# Nanobody substitutions at a helix and strand of a PIN domain

A valine on a short strand offered a binder both a hydrophobic side chain and a backbone open to hydrogen bonding. It lay beside a glutamate, near helices rich in aliphatic residues, on the target, a PIN domain-containing protein from Actinomycetes. All structures and binding effects described here were computed, not measured.

Target sequence: MSGTWVLDSEALSLYLRGDRAMTARLAVASKRDVRVITSAATIVEADPQGAHTARLAWALSRLVVEPVTKETAKEAITRMKDSGRTGGHKYALDAIVAATARAAQPPVTVLTSDLDDLKPLCGKQVEVRQV

Starting nanobody: QVQLVESGGGSVQAGGSLRLSCAASGYTSNILAIAWFRQAPGKGDERVAVILTSLGITNYADSVKGRFTISQDNAKNTVYLQMNSLKPEDTALYYCASLKKLPSGTAELNWGQGTQVTVSS

Structure prediction before any mutation:
Amino acid sequence: MSGTWVLDSEALSLYLRGDRAMTARLAVASKRDVRVITSAATIVEADPQGAHTARLAWALSRLVVEPVTKETAKEAITRMKDSGRTGGHKYALDAIVAATARAAQPPVTVLTSDLDDLKPLCGKQVEVRQV
Amino acid sequence: QVQLVESGGGSVQAGGSLRLSCAASGYTSNILAIAWFRQAPGKGDERVAVILTSLGITNYADSVKGRFTISQDNAKNTVYLQMNSLKPEDTALYYCASLKKLPSGTAELNWGQGTQVTVSS
């Protein structure tokens, strides 16, 4: 019934910094019992600059955080290879996001500012939506 | 509950080095990341470095890249911040934060009380 949303680093950065549209999106997810997930790697990459520590604590407490396991890392490598995105570090974070999304309870939507990078990595079973 | 204790602060001349330690204790299972923040007088908080504990992936603020290095010693439940080429602008209260995954799946931040770093010209 309920779906899963996965935030990439840009979407998470907007949320951590209090962007009104992103905050409203996550309020809708809460009302609809949608699980909102982000990878711990995404949290490391996200830019919280300008956010008060109380906002950071509150915002993160509303998200499901997924660790980056060896299995997640292996799937990320597979996704880079299968999609032809093997150019070093450039795709690694996006591939971790895709691996996290592919393991989540469907239906899964990835929220990103970069559809072109995420769609091939995620594959057809995961919706990718621009934010 | 995670408890974080910082140490290694002090006074140093510009160009000098210090190594800060962040020792974690208590319920430390499921800590996914540890970060160093700093707060200078009259300024907001800045995250200066962060490490993803499982894979050792790091990220740094632009203001400290090339000068600061975050590292971990899992045997001691301790994260370090090596600070080289210190500048007066690095003067701040430095404190660590842990990101822990709770049984509910959501994230919890815990903060240390900090250690003062003072860099004089």

Numbering runs sequentially along each chain and follows no antibody scheme. Each step made one substitution in the nanobody and was compared with the best design so far, initially the starting sequence.

## 1. L32→W

L32, in CDR1, rested against target A40, V65 and P67. The predicted effect of tryptophan was strongly negative. No reliable binding pose emerged, perhaps because the indole was too bulky for this recess between helix and strand.

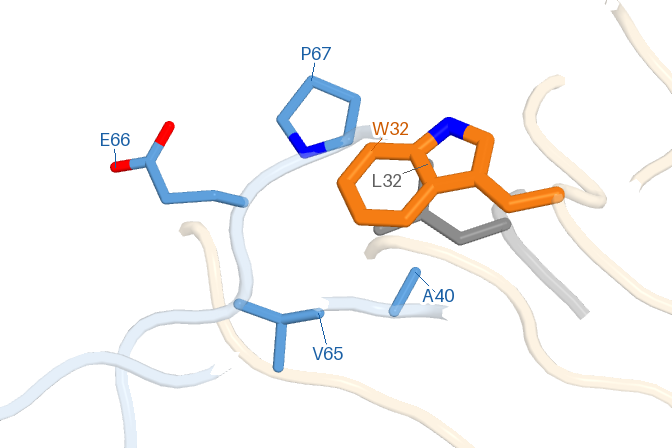
L32→W near target A40, V65, E66 and P67, with the old side chain gray, the new one orange and target residues blue. Dashes in these pictures mark polar contacts in a single prediction; the text follows the consensus of the predictions, so the two can differ.

## 2. G105→L

G105, in CDR3, formed a backbone-to-backbone hydrogen bond with target V65. With leucine, predicted affinity was lower. The bond survived and the side chain met target V64, so the contacts did not explain the decline; the loop may have needed glycine's conformational freedom.

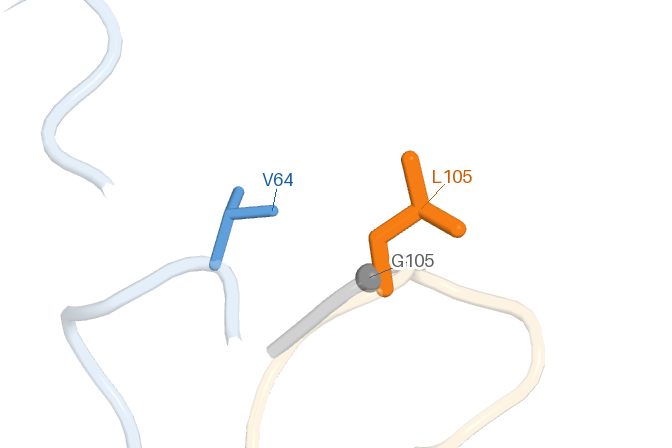
G105→L beside target V64.

## 3. A107→K

A107, also in CDR3, touched target L60 and V65 while its backbone bonded to that of target L63. The lysine variant was expected to be a much weaker binder. It could not be placed with confidence, suggesting that a long, charged side chain did not fit this close hydrophobic contact.

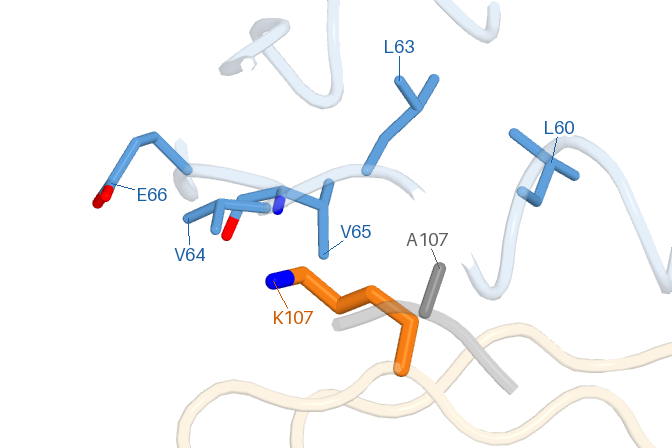
A107→K laid onto the earlier design's pose, with target L60 and L63 to E66.

## 4. K101→I

K101, in CDR3, lay against target V65, hydrogen-bonded to its backbone and formed a salt bridge with target E66. Isoleucine left predicted affinity far lower. It still touched V65, but both polar interactions disappeared, and binder L32 and A107 lost contact with that valine. A hydrocarbon evidently could not replace the charged amine.

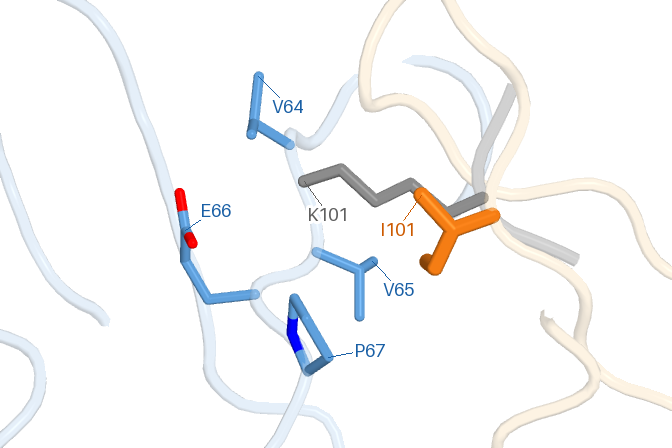
K101→I beside target V64 to P67.

## 5. A107→L

Alanine 107, lodged against target L60 and V65, was replaced by leucine. The predicted effect was strongly negative, again without a dependable pose. Since leucine is hydrophobic and uncharged, size was the likelier problem shared with lysine.

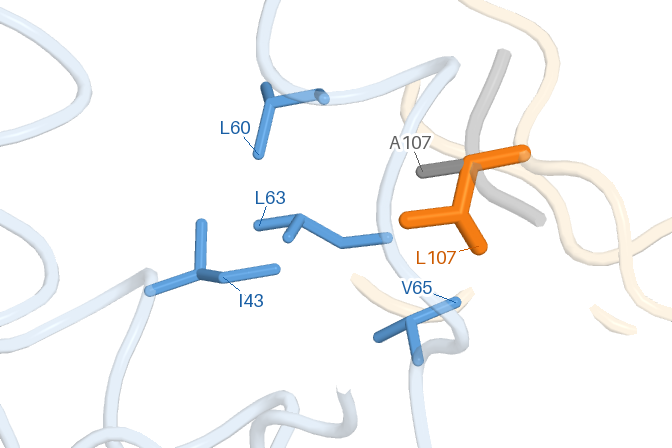
A107→L laid onto the earlier design's pose, with target I43, L60, L63 and V65.

## 6. T106→P

T106, in CDR3, contacted target S61 and L63. The proline variant was expected to be a weaker binder. Proline kept only S61, and neighbouring G105 lost its bond to target V65. Binder K101 shifted its nonpolar contact from V65 to target P67, and binder L52 left target A41. The rigid ring probably pulled the loop out of alignment with the strand.

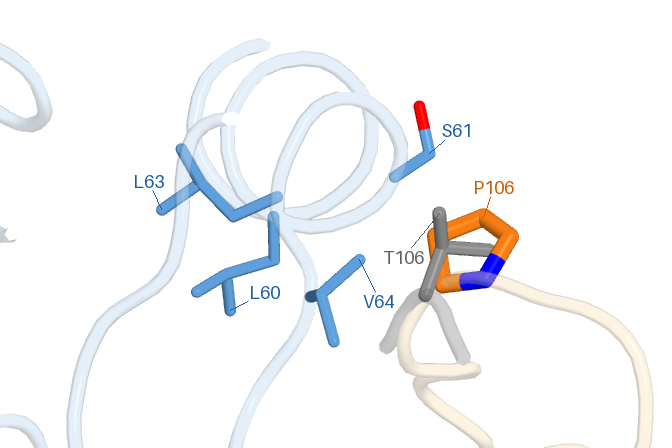
T106→P near target L60, S61, L63 and V64.

## 7. G105→W

Glycine 105, which engaged target V65 through backbone alone, became tryptophan. Predicted affinity fell steeply, and the complex had no trustworthy arrangement. The large ring may have disturbed the loop more than leucine had.

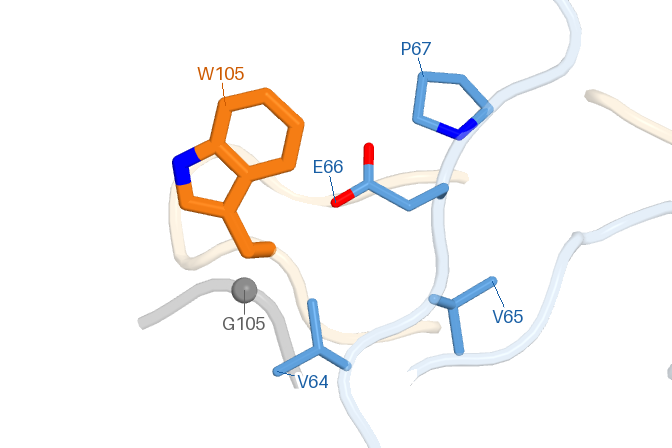
G105→W beside target V64 to P67.

## 8. K101→R

Arginine replaced the lysine that bonded to target V65 and paired with target E66. The predicted effect was about neutral. Both polar interactions persisted, while the nonpolar contact moved from V65 to target P67. The new charge also approached target R35, whose repulsion may have offset any gain. Lysine was retained.

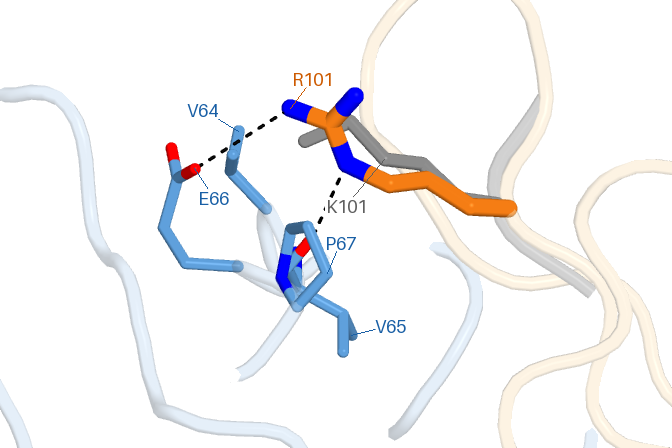
K101→R beside target V64 to P67.

## 9. G105→H

Histidine took the place of the glycine bonded to target V65. This variant was expected to be a far weaker binder. The backbone bond remained and no contact was added, leaving the drop unexplained by contacts. All the replacements fitted a preference for glycine, with rings tolerated least.

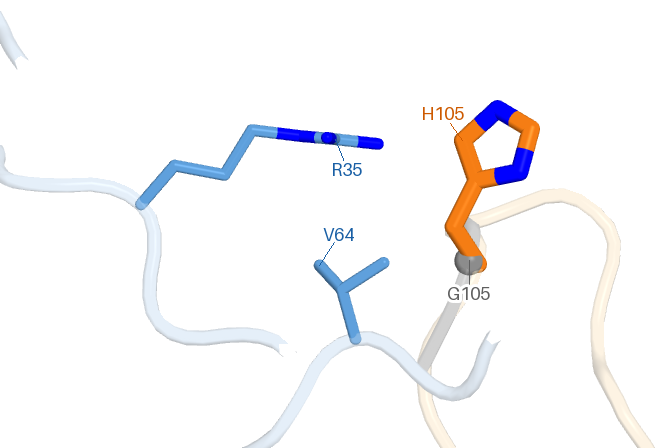
G105→H with target R35 and V64.

## 10. L32→Y

Tyrosine replaced the leucine seated among target A40, V65 and P67. Predicted affinity was much lower. The ring reached target I43 but left P67. Binder L99 lost I43, and binder K101 lost its salt bridge and nonpolar contact with V65. As with tryptophan, aromatic bulk seemed to crowd the site.

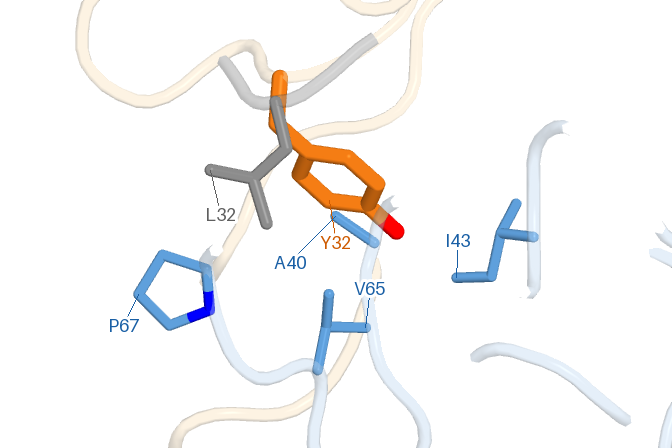
L32→Y among target A40, I43, V65 and P67.

## 11. N59→Y

N59, in CDR2, hydrogen-bonded to the backbone of target V44. Tyrosine had a large negative predicted effect. It leaned on V44 without making the bond, and framework F37 separated from target L56. The short amide probably supplied a geometry that the ring could not.

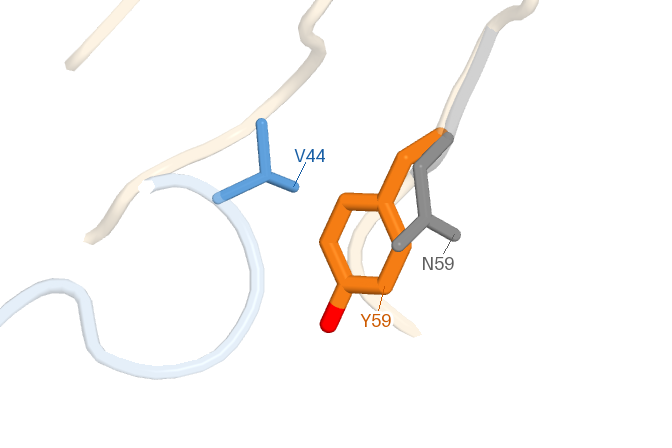
N59→Y beside target V44, with the old binder laid onto the new pose.

## 12. N59→I

The same asparagine, bonded to target V44, became isoleucine. Predicted affinity was far lower. Isoleucine only grazed target V44 and E45. Although binder L55 reached target K70, framework F37 and D45 lost target L56 and T53 respectively, and framework R47 lost its bond to target I43. Removing the amide may have let the nanobody shift.

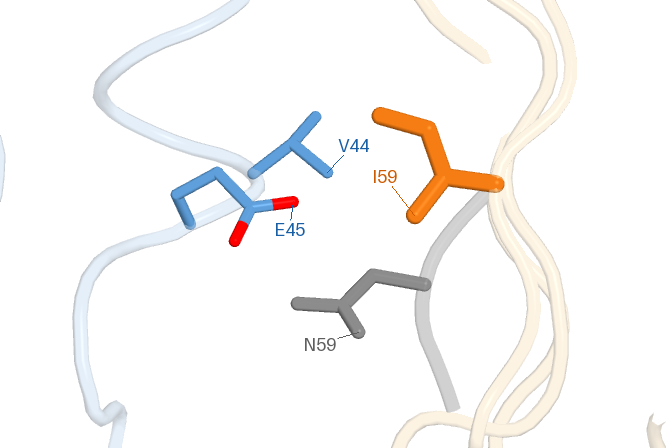
N59→I beside target V44 and E45.

## 13. V50→F

V50, in CDR2, sat against target V44. The phenylalanine variant was expected to be a much weaker binder. The ring kept that contact, but binder R47 traded its bond to target I43 for one to target E45, and binder F37 and D45 lost their contacts. The extra volume probably wedged the framework away from the target.

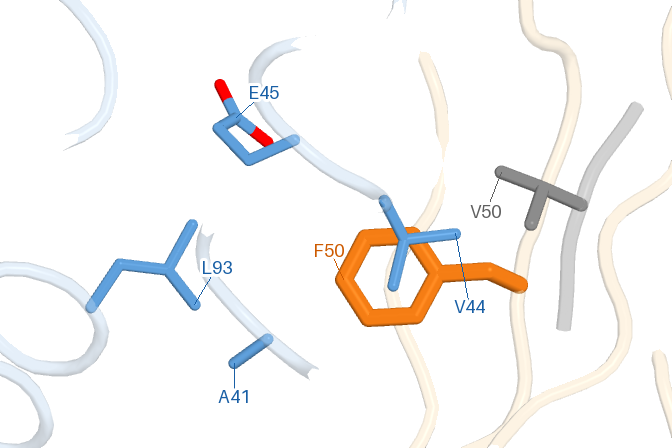
V50→F near target A41, V44, E45 and L93.

## 14. A107→G

Glycine replaced the alanine that touched target L60 and V65 and bonded to target L63. The predicted effect was positive, and this became the best design so far. The methyl contacts vanished, but the backbone now hydrogen-bonded to target L60 and S61 as well as L63. Without a side chain, the loop could apparently settle closer to the end of the helix.

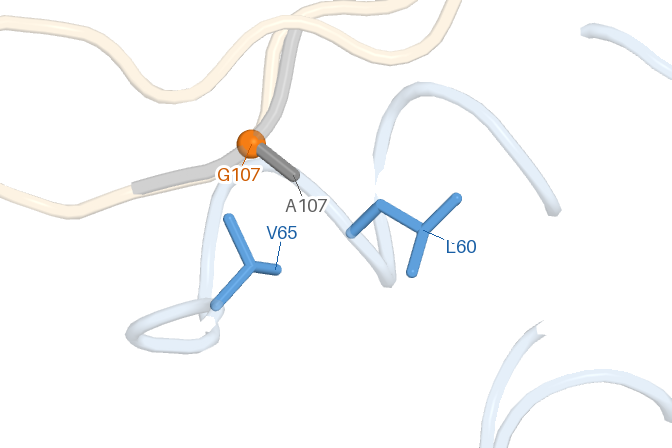
A107→G near target L60 and V65.

## 15. G107→Y

The new glycine, bonded to the target backbone at L60, S61 and L63, became tyrosine. Predicted affinity dropped sharply, and no credible pose was found. Like lysine and leucine, tyrosine probably blocked the close backbone approach.

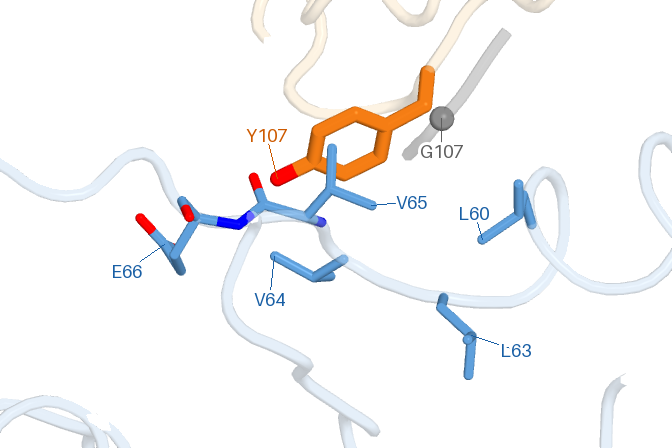
G107→Y laid onto the earlier design's pose, with target L60 and L63 to E66.

## 16. L52→I

L52, in CDR2, spanned target A40, A41, V44 and V68. With isoleucine, the design was expected to be a weaker binder. Only the A41 and V44 contacts remained. The isomers are equal in size, so branching nearer the backbone probably cost the reach to A40 and V68.

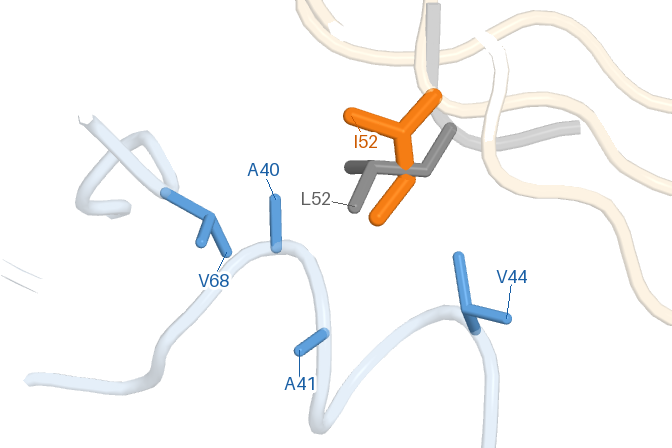
L52→I among target A40, A41, V44 and V68.

## 17. A33→V

A33, in CDR1, made only glancing contact with target V44. Valine gave higher predicted affinity and joined G107 in the best design so far. It fitted against target A40 and V44, although binder L52 gave up V44. The added methyl groups likely filled a small hydrophobic gap beside the helix.

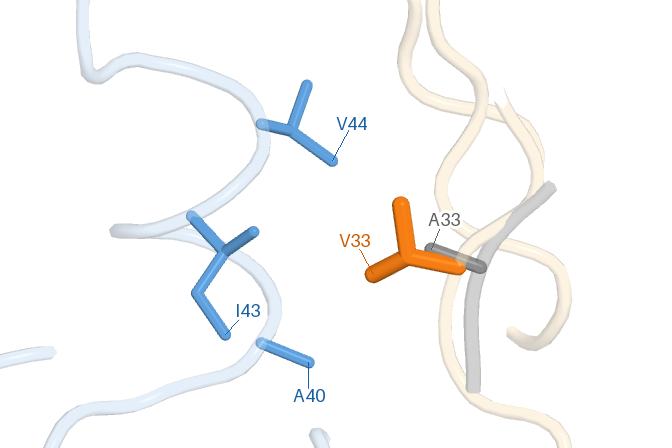
A33→V near target A40, I43 and V44.

## 18. N59→L

In this background, N59 both touched target V44 and bonded to its backbone. The predicted effect of leucine was negative. It contacted target V44 and E45, and binder L52 regained V44, but the hydrogen bond was gone. Every replacement here lacked that bond, suggesting that hydrophobic contact could not make up for it.

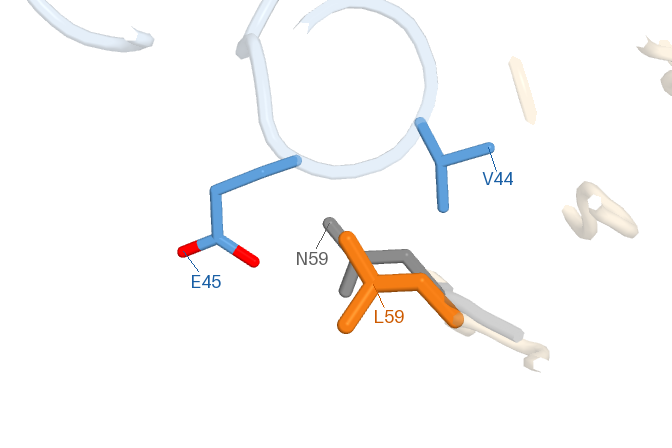
N59→L beside target V44 and E45.

## Final design and the preferences of the site

The best design overall carried A33→V + A107→G. Its predicted affinity was far higher than that of the start, and its interface was modelled with confidence.

Final nanobody: QVQLVESGGGSVQAGGSLRLSCAASGYTSNILVIAWFRQAPGKGDERVAVILTSLGITNYADSVKGRFTISQDNAKNTVYLQMNSLKPEDTALYYCASLKKLPSGTGELNWGQGTQVTVSS

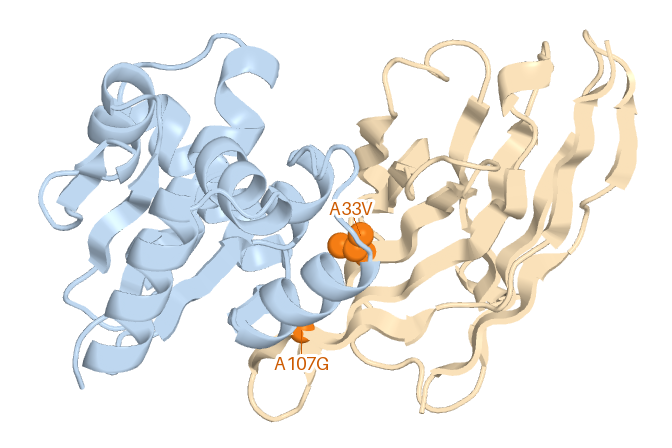
The final complex, with the target pale blue, the binder pale orange and the side chains that differ from the start as orange spheres.

Along target L60 to E66, the predictions favored a close backbone fit: glycine at binder 105 and 107, with threonine rather than proline between them. Binder 101 needed a positively charged hydrogen-bond donor, lysine or arginine, to engage target V65 and E66.

Around target A40 and V44, they favored aliphatic side chains of matching shape, with leucine at binder 32 and 52 and valine at 33 and 50, alongside asparagine at 59 to bond to the helix backbone. Framework R47 also bonded to target backbone, while binder F37, D45, L109 and W111 covered the helix from target T53 to L60, though none of these was varied.

The changes to avoid were aromatic rings at binder 32, 50 and 59, side chains at 105 and 107, and hydrophobic replacements for the polar groups at 59 and 101.